The target is the thiosulfate sulfurtransferase GlpE from Eubacteriales: MNGNWPLEITFENLDQMPPGLYLDIRDKASYLAGHHPRFMHAPLDQIGLWSKQLDRSRPIYLVCEHGDRAKAVALKLREQGYQAFSLIGGMYQYAMTFNPLYY

Our starting binder is this nanobody, with each chain numbered sequentially: EVQLVESGGGLVQAGGSLGLSCSASGLISDIISTGWYRQAPGKQREFVARINSGGRTYYADTVKGRFTISRDNAKNTVYLQMNSLKPEDTAVYYCSSLLRDGEMYWGQGTLVTVSS

Backbone model:
């Protein structure tokens, strides 16, 4: 991936991005209530534990409820050399765009 | 907008040393981190090292102990000192700056060739 890396991407464009690691940083209750099937749980309050296992050679896609926290986390990870991106609008936008009755 | 210019690439024998420079111009007050990535032919770009505005450094495991990143704020220049070079270090080395808004800017790259 050459050129500028946009910090925020849309769910619509996610399938066009290179494969990577997909992390949902919401709390456990929110994750268990419904999450994108590709995203695994990596709660933000445990970032000190799970971020040590991250791989700088692959993209990292982050989602939260509305996008702001994931954006801040992606920026923090980029400072450390990770290829981090956030999903604009979060799970709220995903539900509004892609049929909130399933996943 | 930020412009980045790398220099210092070239041919070096295995076991040798080489220093790279990355000079920044433009909206440099917005830069919060600058670092180096490299790309060998047919491979994906990989992280090498970064230094943030507070001076904290990060290194890829494959270069720890051999490479050192540093910054001269007066010259808006970031340096990568590469020691104990191996043929596996052969790549185009790209400087990259991360801005406060999260956008990343890249230089055009400088070729480093390590002969066996």
């Amino acid at each position: 991936m050459n050129g500028n890396w946009p910090l925020e991407i849309t769910f619509e464009n996610l399938d066009q991005m290179p494969p990577g690691l997909y992390l949902d940083i919401r709390d456990k209750a929110s994750y268990l209530a419904g999450h994108h099937p590709r995203f695994m749980h990596a709660p933000l309050d445990q970032i000190g534990l799970w971020s040590k296992q991250l791989d700088r050679s692959r993209p990292i896609y982050l989602v939260c409820e509305h996008g702001d926290r994931a954006k801040a986390v992606a920026l923090k990870l980029r400072e450390q050399g990770y290829q981090a991106f956030s999903l604009i609008g979060g799970m709220y936008q995903y539900a509004m765009t892609f049929n909130p009755l399933y996943y | 907008e930020v412009q980045l210019v790398e220099s210092g690439g070239g041919l070096v024998q295995a076991g040798g040393s080489l220093g790279l420079s990355c000079s920044a111009s433009g909206l440099i007050s917005d830069i919060i981190s600058t670092g180096w990535y490299r790309q060998a032919p047919g491979k994906q770009r990989e992280f090498v090292a970064r230094i943030n505005s507070g001076g904290r450094t990060y290194y890829a495991d494959t270069v720890k102990g051999r490479f050192t990143i540093s910054r001269d704020n007066a010259k808006n220049t970031v340096y990568l000192q590469m020691n104990s070079l191996k043929p596996e270090d052969t790549a185009v080395y790209y400087c990259s700056s991360l801005l406060r808004d999260g956008e990343m800017y890249w230089g055009q790259g400088t070729l480093v060739t390590v002969s066996s």

Every structure and effect described here rests on a computer's prediction of the interface, and none is measured.

## Step 1: I32F and D101F

We begin by comparing the I32F, D101F variant with the starting design, and its predicted binding is worse. The binder's Ile32, in CDR1, rests against target Leu75 and Glu79, while its Asp101, in CDR3, only brushes target Leu7. With two phenylalanines, the binder has no reliable placement. The rings may be too bulky, but we cannot tell which matters.

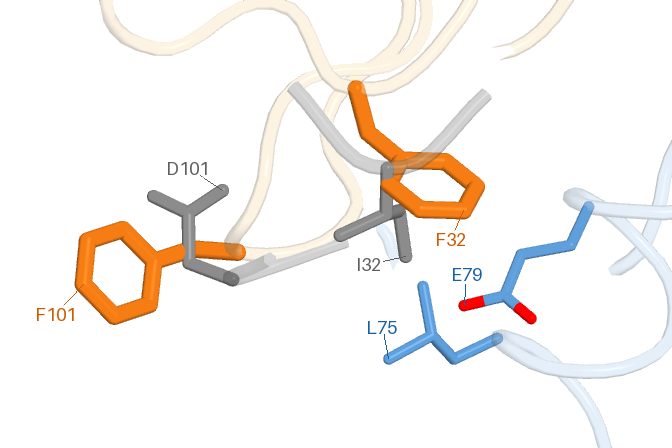
I32F and D101F are shown with target Leu75 and Glu79, with old side chains gray, new ones orange and target residues blue. Throughout, dashed lines are the polar contacts of just the one model drawn; the discussion ignores those that don't recur across predictions.

## Step 2: S33I and G102N

Incorporating S33I and G102N is predicted to reduce affinity sharply. Ser33 in CDR1 lies against target Glu79, and Gly102 in CDR3 hydrogen-bonds through its backbone to target Arg78. Both small residues grow, and the modelled complex becomes uncertain, perhaps because these close approaches leave little room.

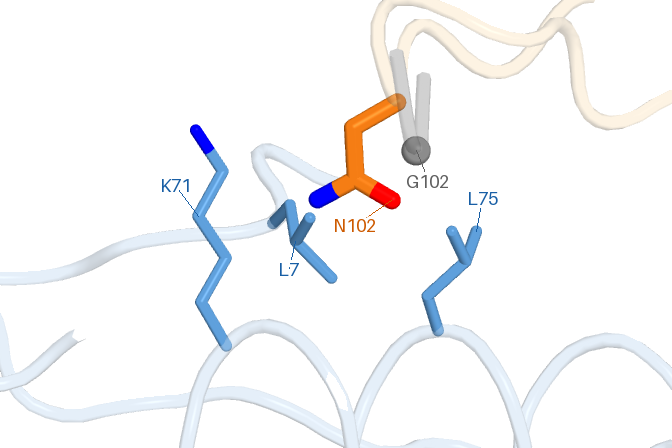
G102N is laid onto the earlier pose, with target Leu7, Lys71 and Leu75.

## Step 3: Y58D

For the starting binder in complex with the target, Y58D is modelled as a strongly affinity-reducing change. Tyr58 in CDR2 leans on target Gln80. Aspartate trades that broad ring for a short, charged group, and with no dependable structure of the variant, the contacts cannot explain so large a drop.

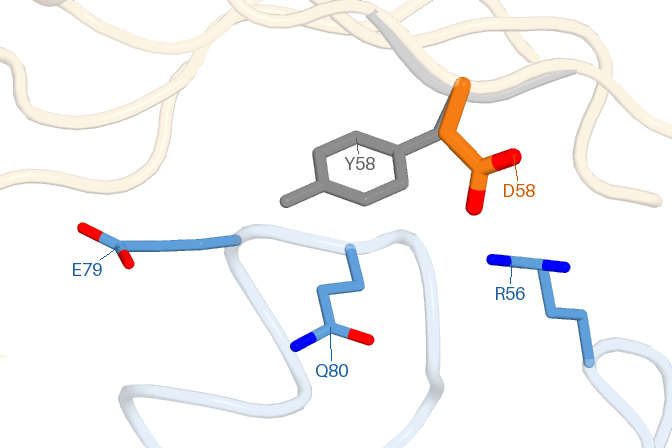
Y58D is overlaid on the earlier pose, with target Arg56, Glu79 and Gln80.

## Step 4: R50S

If we make R50S, the prediction is that binding is compromised. Arg50 in CDR2 grazes the target from Arg78 through Gly81. With serine, the binder finds no clear position, so arginine's reach or charge may matter more than those light contacts suggest.

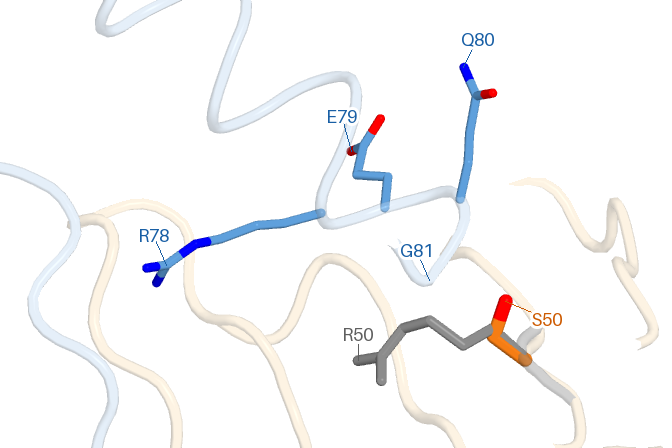
R50S is laid onto the earlier pose, with target Arg78 through Gly81.

## Step 5: R50E

Now we set R50E against the running best, and its computed binding is far worse. This reverses the binder's charge near target Glu79, and no convincing complex emerges. Repulsion between the two acids could explain why glutamate fares worse than neutral serine.

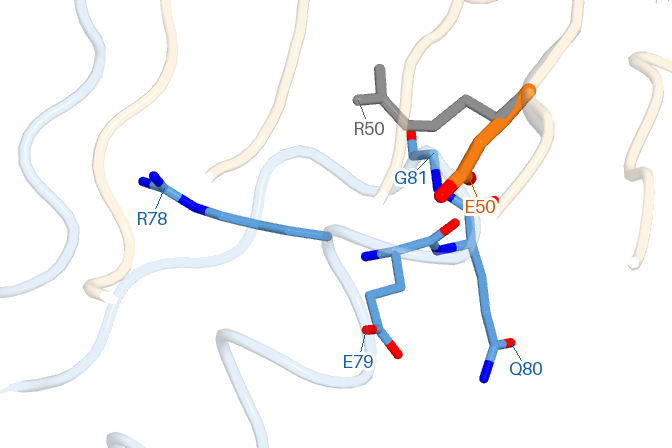
R50E is overlaid on the earlier pose, with target Arg78 through Gly81.

## Step 6: S33A and G102S

Introducing S33A and G102S is expected to cut affinity severely. Alanine removes the binder's hydroxyl beside target Glu79, and serine adds a side chain where CDR3 bonds to target Arg78. Even these modest substitutions leave the binding arrangement unresolved, suggesting that at least one position has strict requirements.

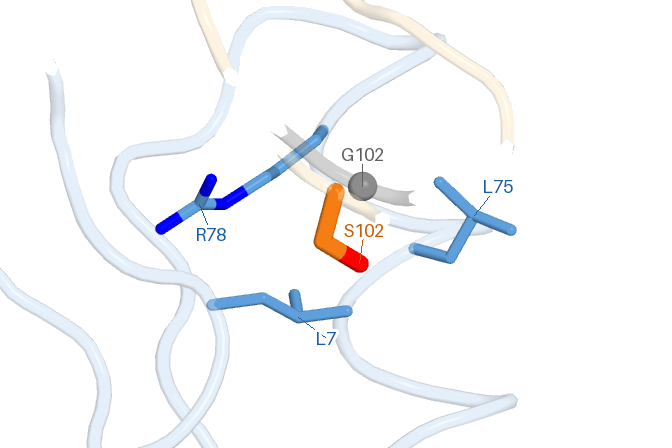
G102S is placed on the earlier pose, with target Leu7, Leu75 and Arg78.

## Step 7: D101L and G102Y

In the modelled complex, D101L with G102Y is a strongly affinity-reducing change. This part of CDR3 originally skims target Leu7 and bonds to target Arg78, but the variant's contacts cannot be assigned. Glycine permits backbone shapes that other residues resist, which may matter here, although its neighbour changes too.

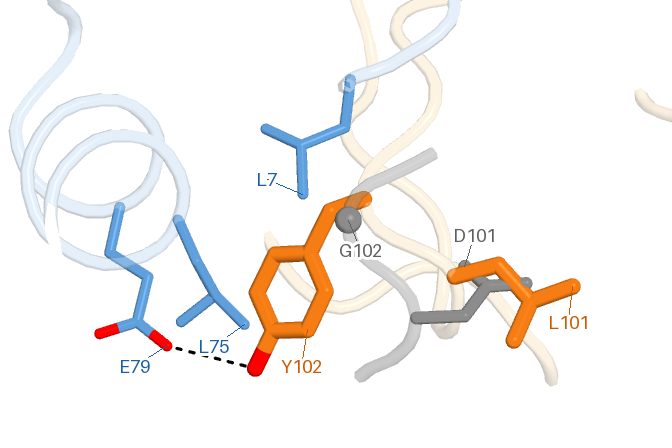
D101L and G102Y are shown with target Leu7, Leu75 and Glu79.

## Step 8: G102Y and M104I

If we combine G102Y with M104I, binding is predicted to suffer. Met104 in CDR3 nestles against target Trp5 and Arg78, the same arginine that the binder's Gly102 holds. The variant cannot be placed with confidence. Branched isoleucine may fit less easily than flexible methionine, but the tyrosine could equally be responsible.

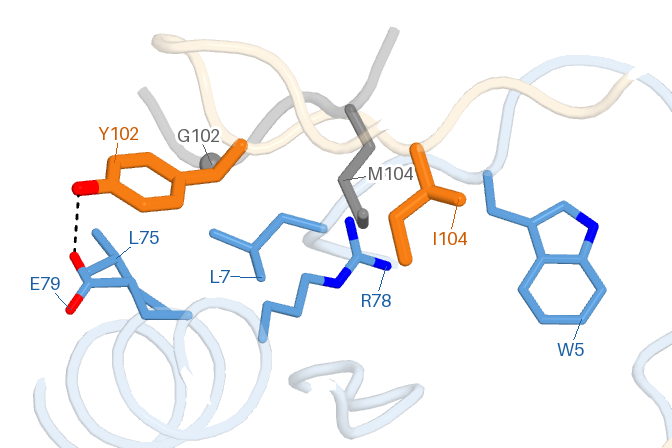
G102Y and M104I are shown with target Trp5, Leu7, Leu75, Arg78 and Glu79.

## Step 9: G102V and M104D

Against the running best, the G102V, M104D variant is judged far worse in predicted binding. Valine restricts the CDR3 backbone, and aspartate puts a charge where methionine meets target Trp5. We have no trustworthy new contacts, but either loop strain or lost nonpolar packing is plausible.

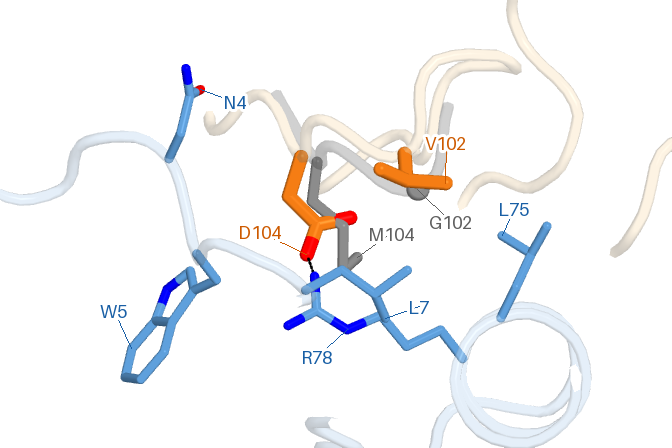
G102V and M104D are shown with target Asn4, Trp5, Leu7, Leu75 and Arg78.

## Step 10: L98D and M104E

Incorporating L98D and M104E is computed to lower affinity greatly. Leu98 in CDR3 sits against the target helix at Leu75, Arg78 and Glu79. With acids replacing it and the binder's Met104, no settled complex appears. Target Arg78 is positive, yet this patch seems to prefer nonpolar partners, perhaps because arginine also offers a hydrocarbon stem.

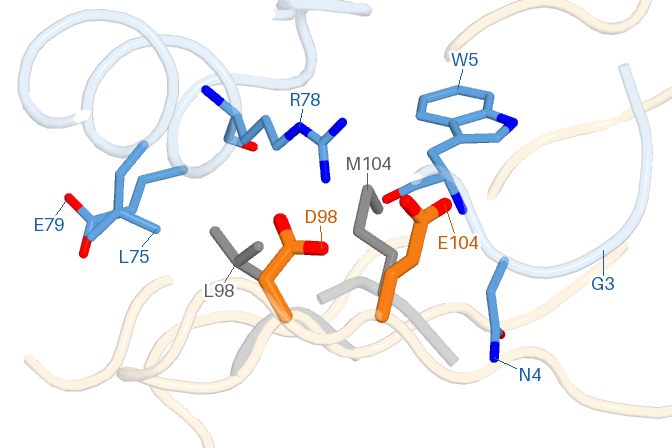
L98D and M104E are laid onto the earlier pose, with target residues including Trp5, Leu75, Arg78 and Glu79.

## Step 11: S33I

On its own, S33I is a predicted affinity-reducing change. A branched, oily side chain replaces the binder's serine against target Glu79, and the placement becomes doubtful. The loss is smaller than in step 2, suggesting that G102N adds harm there. Our starting design remains the running best.

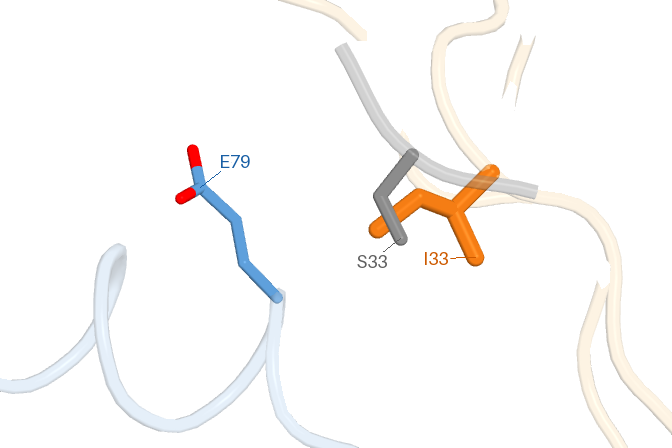
S33I is shown with target Glu79.

## Step 12: S53T and E103D

If we make S53T and E103D, binding is predicted to improve, and we carry both forward. Position 53 in CDR2 has no lasting target contact before or after. In CDR3, Glu103 only brushes target Trp5, Pro6, Leu7 and Arg78, whereas Asp103 hydrogen-bonds to the backbone of that Leu7.

The shorter acid may hold its carboxylate more precisely, although the paired substitution prevents us from assigning credit. Meanwhile, the binder's framework Tyr37 loses its hydrogen bond to the backbone of target Gly81.

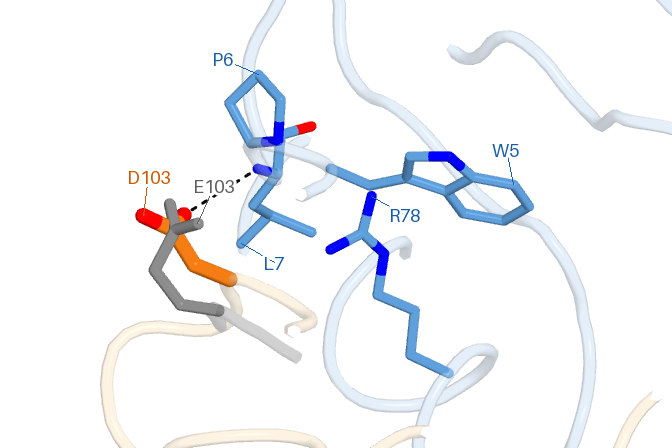
E103D is shown with target Trp5, Pro6, Leu7 and Arg78.

## Step 13: Y58G

We compare Y58G with the new running best, and its modelled binding is far worse. The CDR2 ring that meets target Gln80 disappears, and the binder's position is no longer clear. Glycine offers no replacement side chain and may also loosen the backbone.

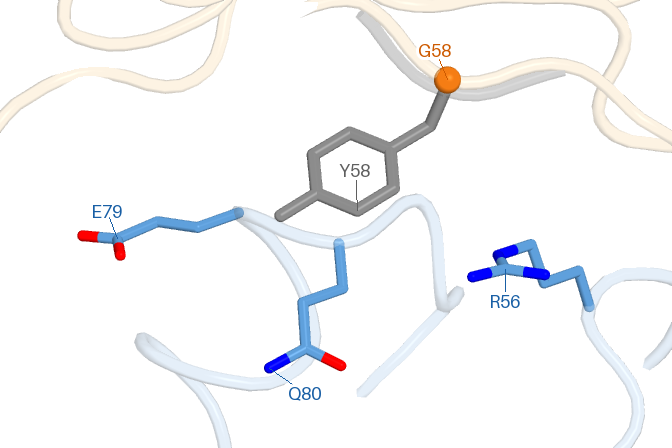
Y58G is laid onto the earlier pose, with target Arg56, Glu79 and Gln80.

## Step 14: L98R

Introducing L98R is expected to weaken affinity greatly. A long, positive side chain replaces the CDR3 leucine against the target helix, and no reliable arrangement results. Crowding or repulsion from target Arg78 could contribute. Together with step 10, this suggests that neither charge suits the position.

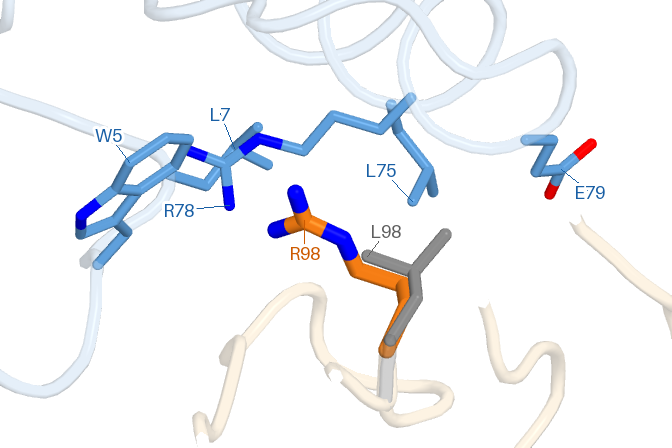
L98R is overlaid on the earlier pose, with target Trp5, Leu7, Leu75, Arg78 and Glu79.

## Step 15: Y58D

For the binder now carrying S53T and E103D, Y58D is a predicted affinity-enhancing change, and it joins the running best. Where tyrosine leans on target Gln80, aspartate instead forms a salt bridge with target Arg56. The binder's Tyr37 regains its bond to target Gly81, and its Trp106 adds a backbone-to-backbone hydrogen bond with target Gly3. In exchange, binder Arg50 and Met104 lose their packing against target Glu79 and Trp5, respectively.

Recall that this very substitution fares far worse in step 3. The two backgrounds differ only by S53T and E103D, so its effect depends on one or both. Perhaps a better-anchored CDR3 lets the salt bridge form.

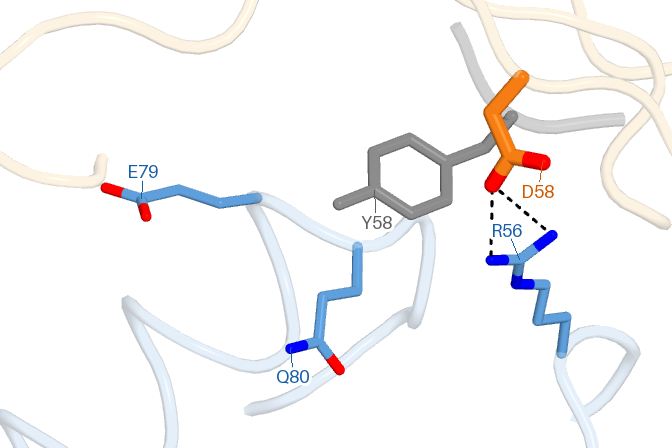
Y58D is shown with target Arg56, Glu79 and Gln80.

## Step 16: D58L and Y105I

If we make D58L and Y105I, predicted binding is badly compromised. Leucine cannot keep the salt bridge to target Arg56, and isoleucine removes the CDR3 ring resting on target Asn4. The variant has no well-defined placement, and either loss could be the reason.

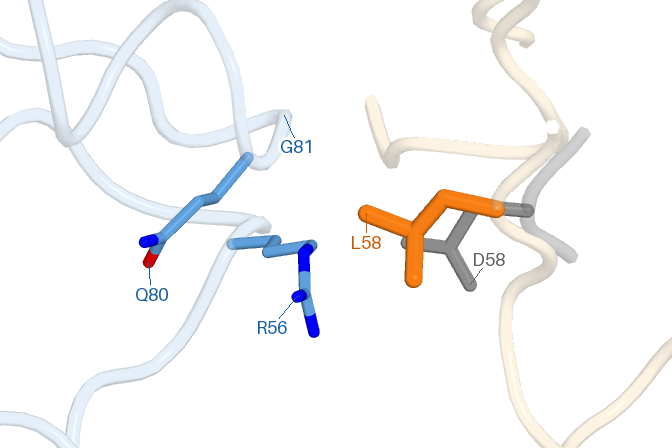
D58L is shown with target Arg56, Gln80 and Gly81.

## Step 17: R50M and R100F

Set against the running best, the R50M, R100F variant has far worse computed binding. By now, the binder's Arg50 hydrogen-bonds to the backbone of target Glu79 and lies against target Gln80, while Arg100 in CDR3 just reaches target Leu75. The new contacts are uncertain. Methionine cannot donate that bond, which makes R50M a suspect, though R100F may contribute.

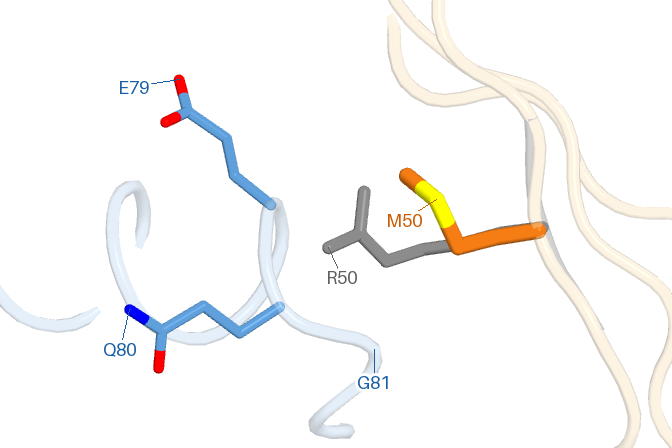
R50M is placed on the earlier pose, with target Glu79, Gln80 and Gly81.

## Step 18: L98Y and D103V

Incorporating L98Y and D103V is predicted to reduce affinity steeply. In CDR3, tyrosine brings a large ring where leucine fits against target Arg78 and Glu79, and valine lacks the carboxylate that bonds to target Leu7. No dependable complex emerges, possibly because two footholds are disturbed at once.

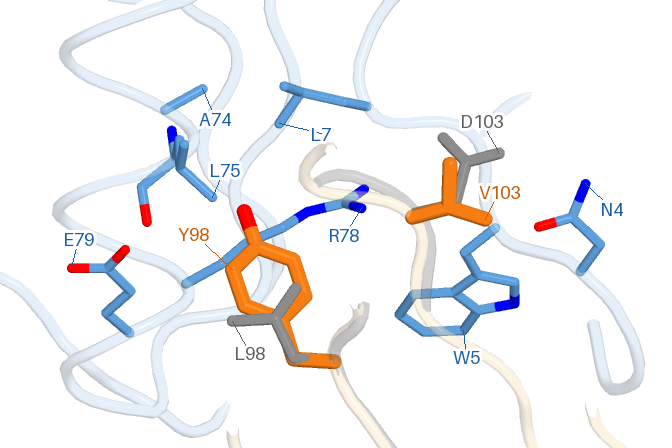
L98Y and D103V are laid onto the earlier pose, with target residues including Trp5, Leu7, Arg78 and Glu79.

## Step 19: L99I and D101M

In the modelled complex, L99I with D101M is an affinity-enhancing change, and we keep both. In CDR3, position 99 makes no consistent target contact with either side chain, and Met101 brushes target Leu7 just as aspartate does. The gains lie nearby: binder Asp103 now presses against target Pro6, and binder Met104 returns to target Trp5. The loop may settle differently, but the substituted residues' own contacts do not explain the result.

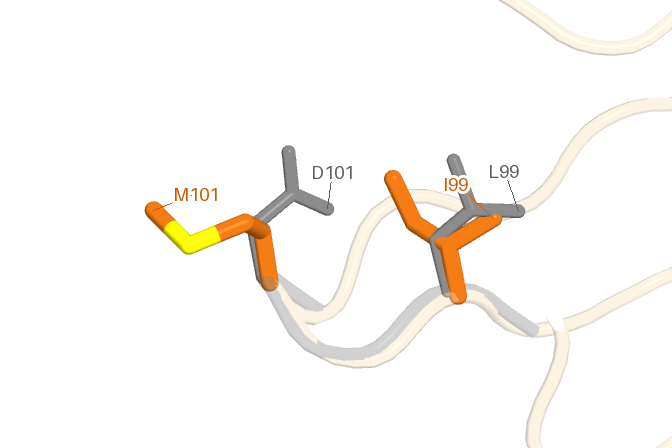
L99I and D101M are shown, with no target residue close enough to draw.

## What this target wants

The overall best carries S53T, Y58D, L99I, D101M and E103D. Its predicted binding is far better than that of the start, although confidence in its interface is only moderate.

Here is its sequence: EVQLVESGGGLVQAGGSLGLSCSASGLISDIISTGWYRQAPGKQREFVARINTGGRTDYADTVKGRFTISRDNAKNTVYLQMNSLKPEDTAVYYCSSLIRMGDMYWGQGTLVTVSS

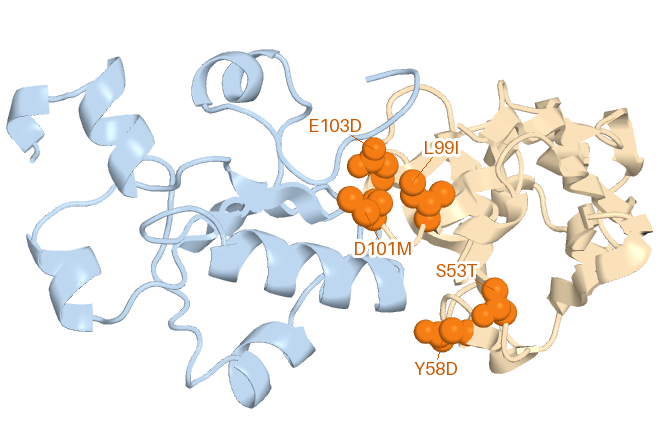
The final complex shows the target in pale blue, the binder in pale orange and side chains that differ from the start as orange spheres.

The predictions favor a CDR3 that spans the target's helix and its N-terminal loop. On the binder, that means nonpolar Leu98 against target Arg78 and Glu79, flexible Met104 against target Trp5 and Arg78, and a short acid, Asp103, at the backbone of target Leu7. The binder's Gly102 bonds to target Arg78, and every variant replacing it loses, though it is never changed alone. The binder's aromatic Tyr105 and Trp106 cover target Asn4 and Trp5.

In CDR2, the predictions favor the long hydrogen-bond donor Arg50 at the backbone of target Glu79, despite the like charge of target Arg56 nearby. They also favor binder Asp58 pairing with that Arg56, a benefit seen only with S53T and E103D present. Framework residues, including Tyr37 and Phe47, complete the interface but are untested.

The substitutions to avoid, by these predictions, are those that put charge at binder positions 98 or 104, add bulk at 33 or 102, remove Arg50, or leave position 58 without a partner. Several of these warnings come from paired substitutions, and each holds for the background in which it is tried, so a substitution that loses once can deserve another look after the binder changes elsewhere.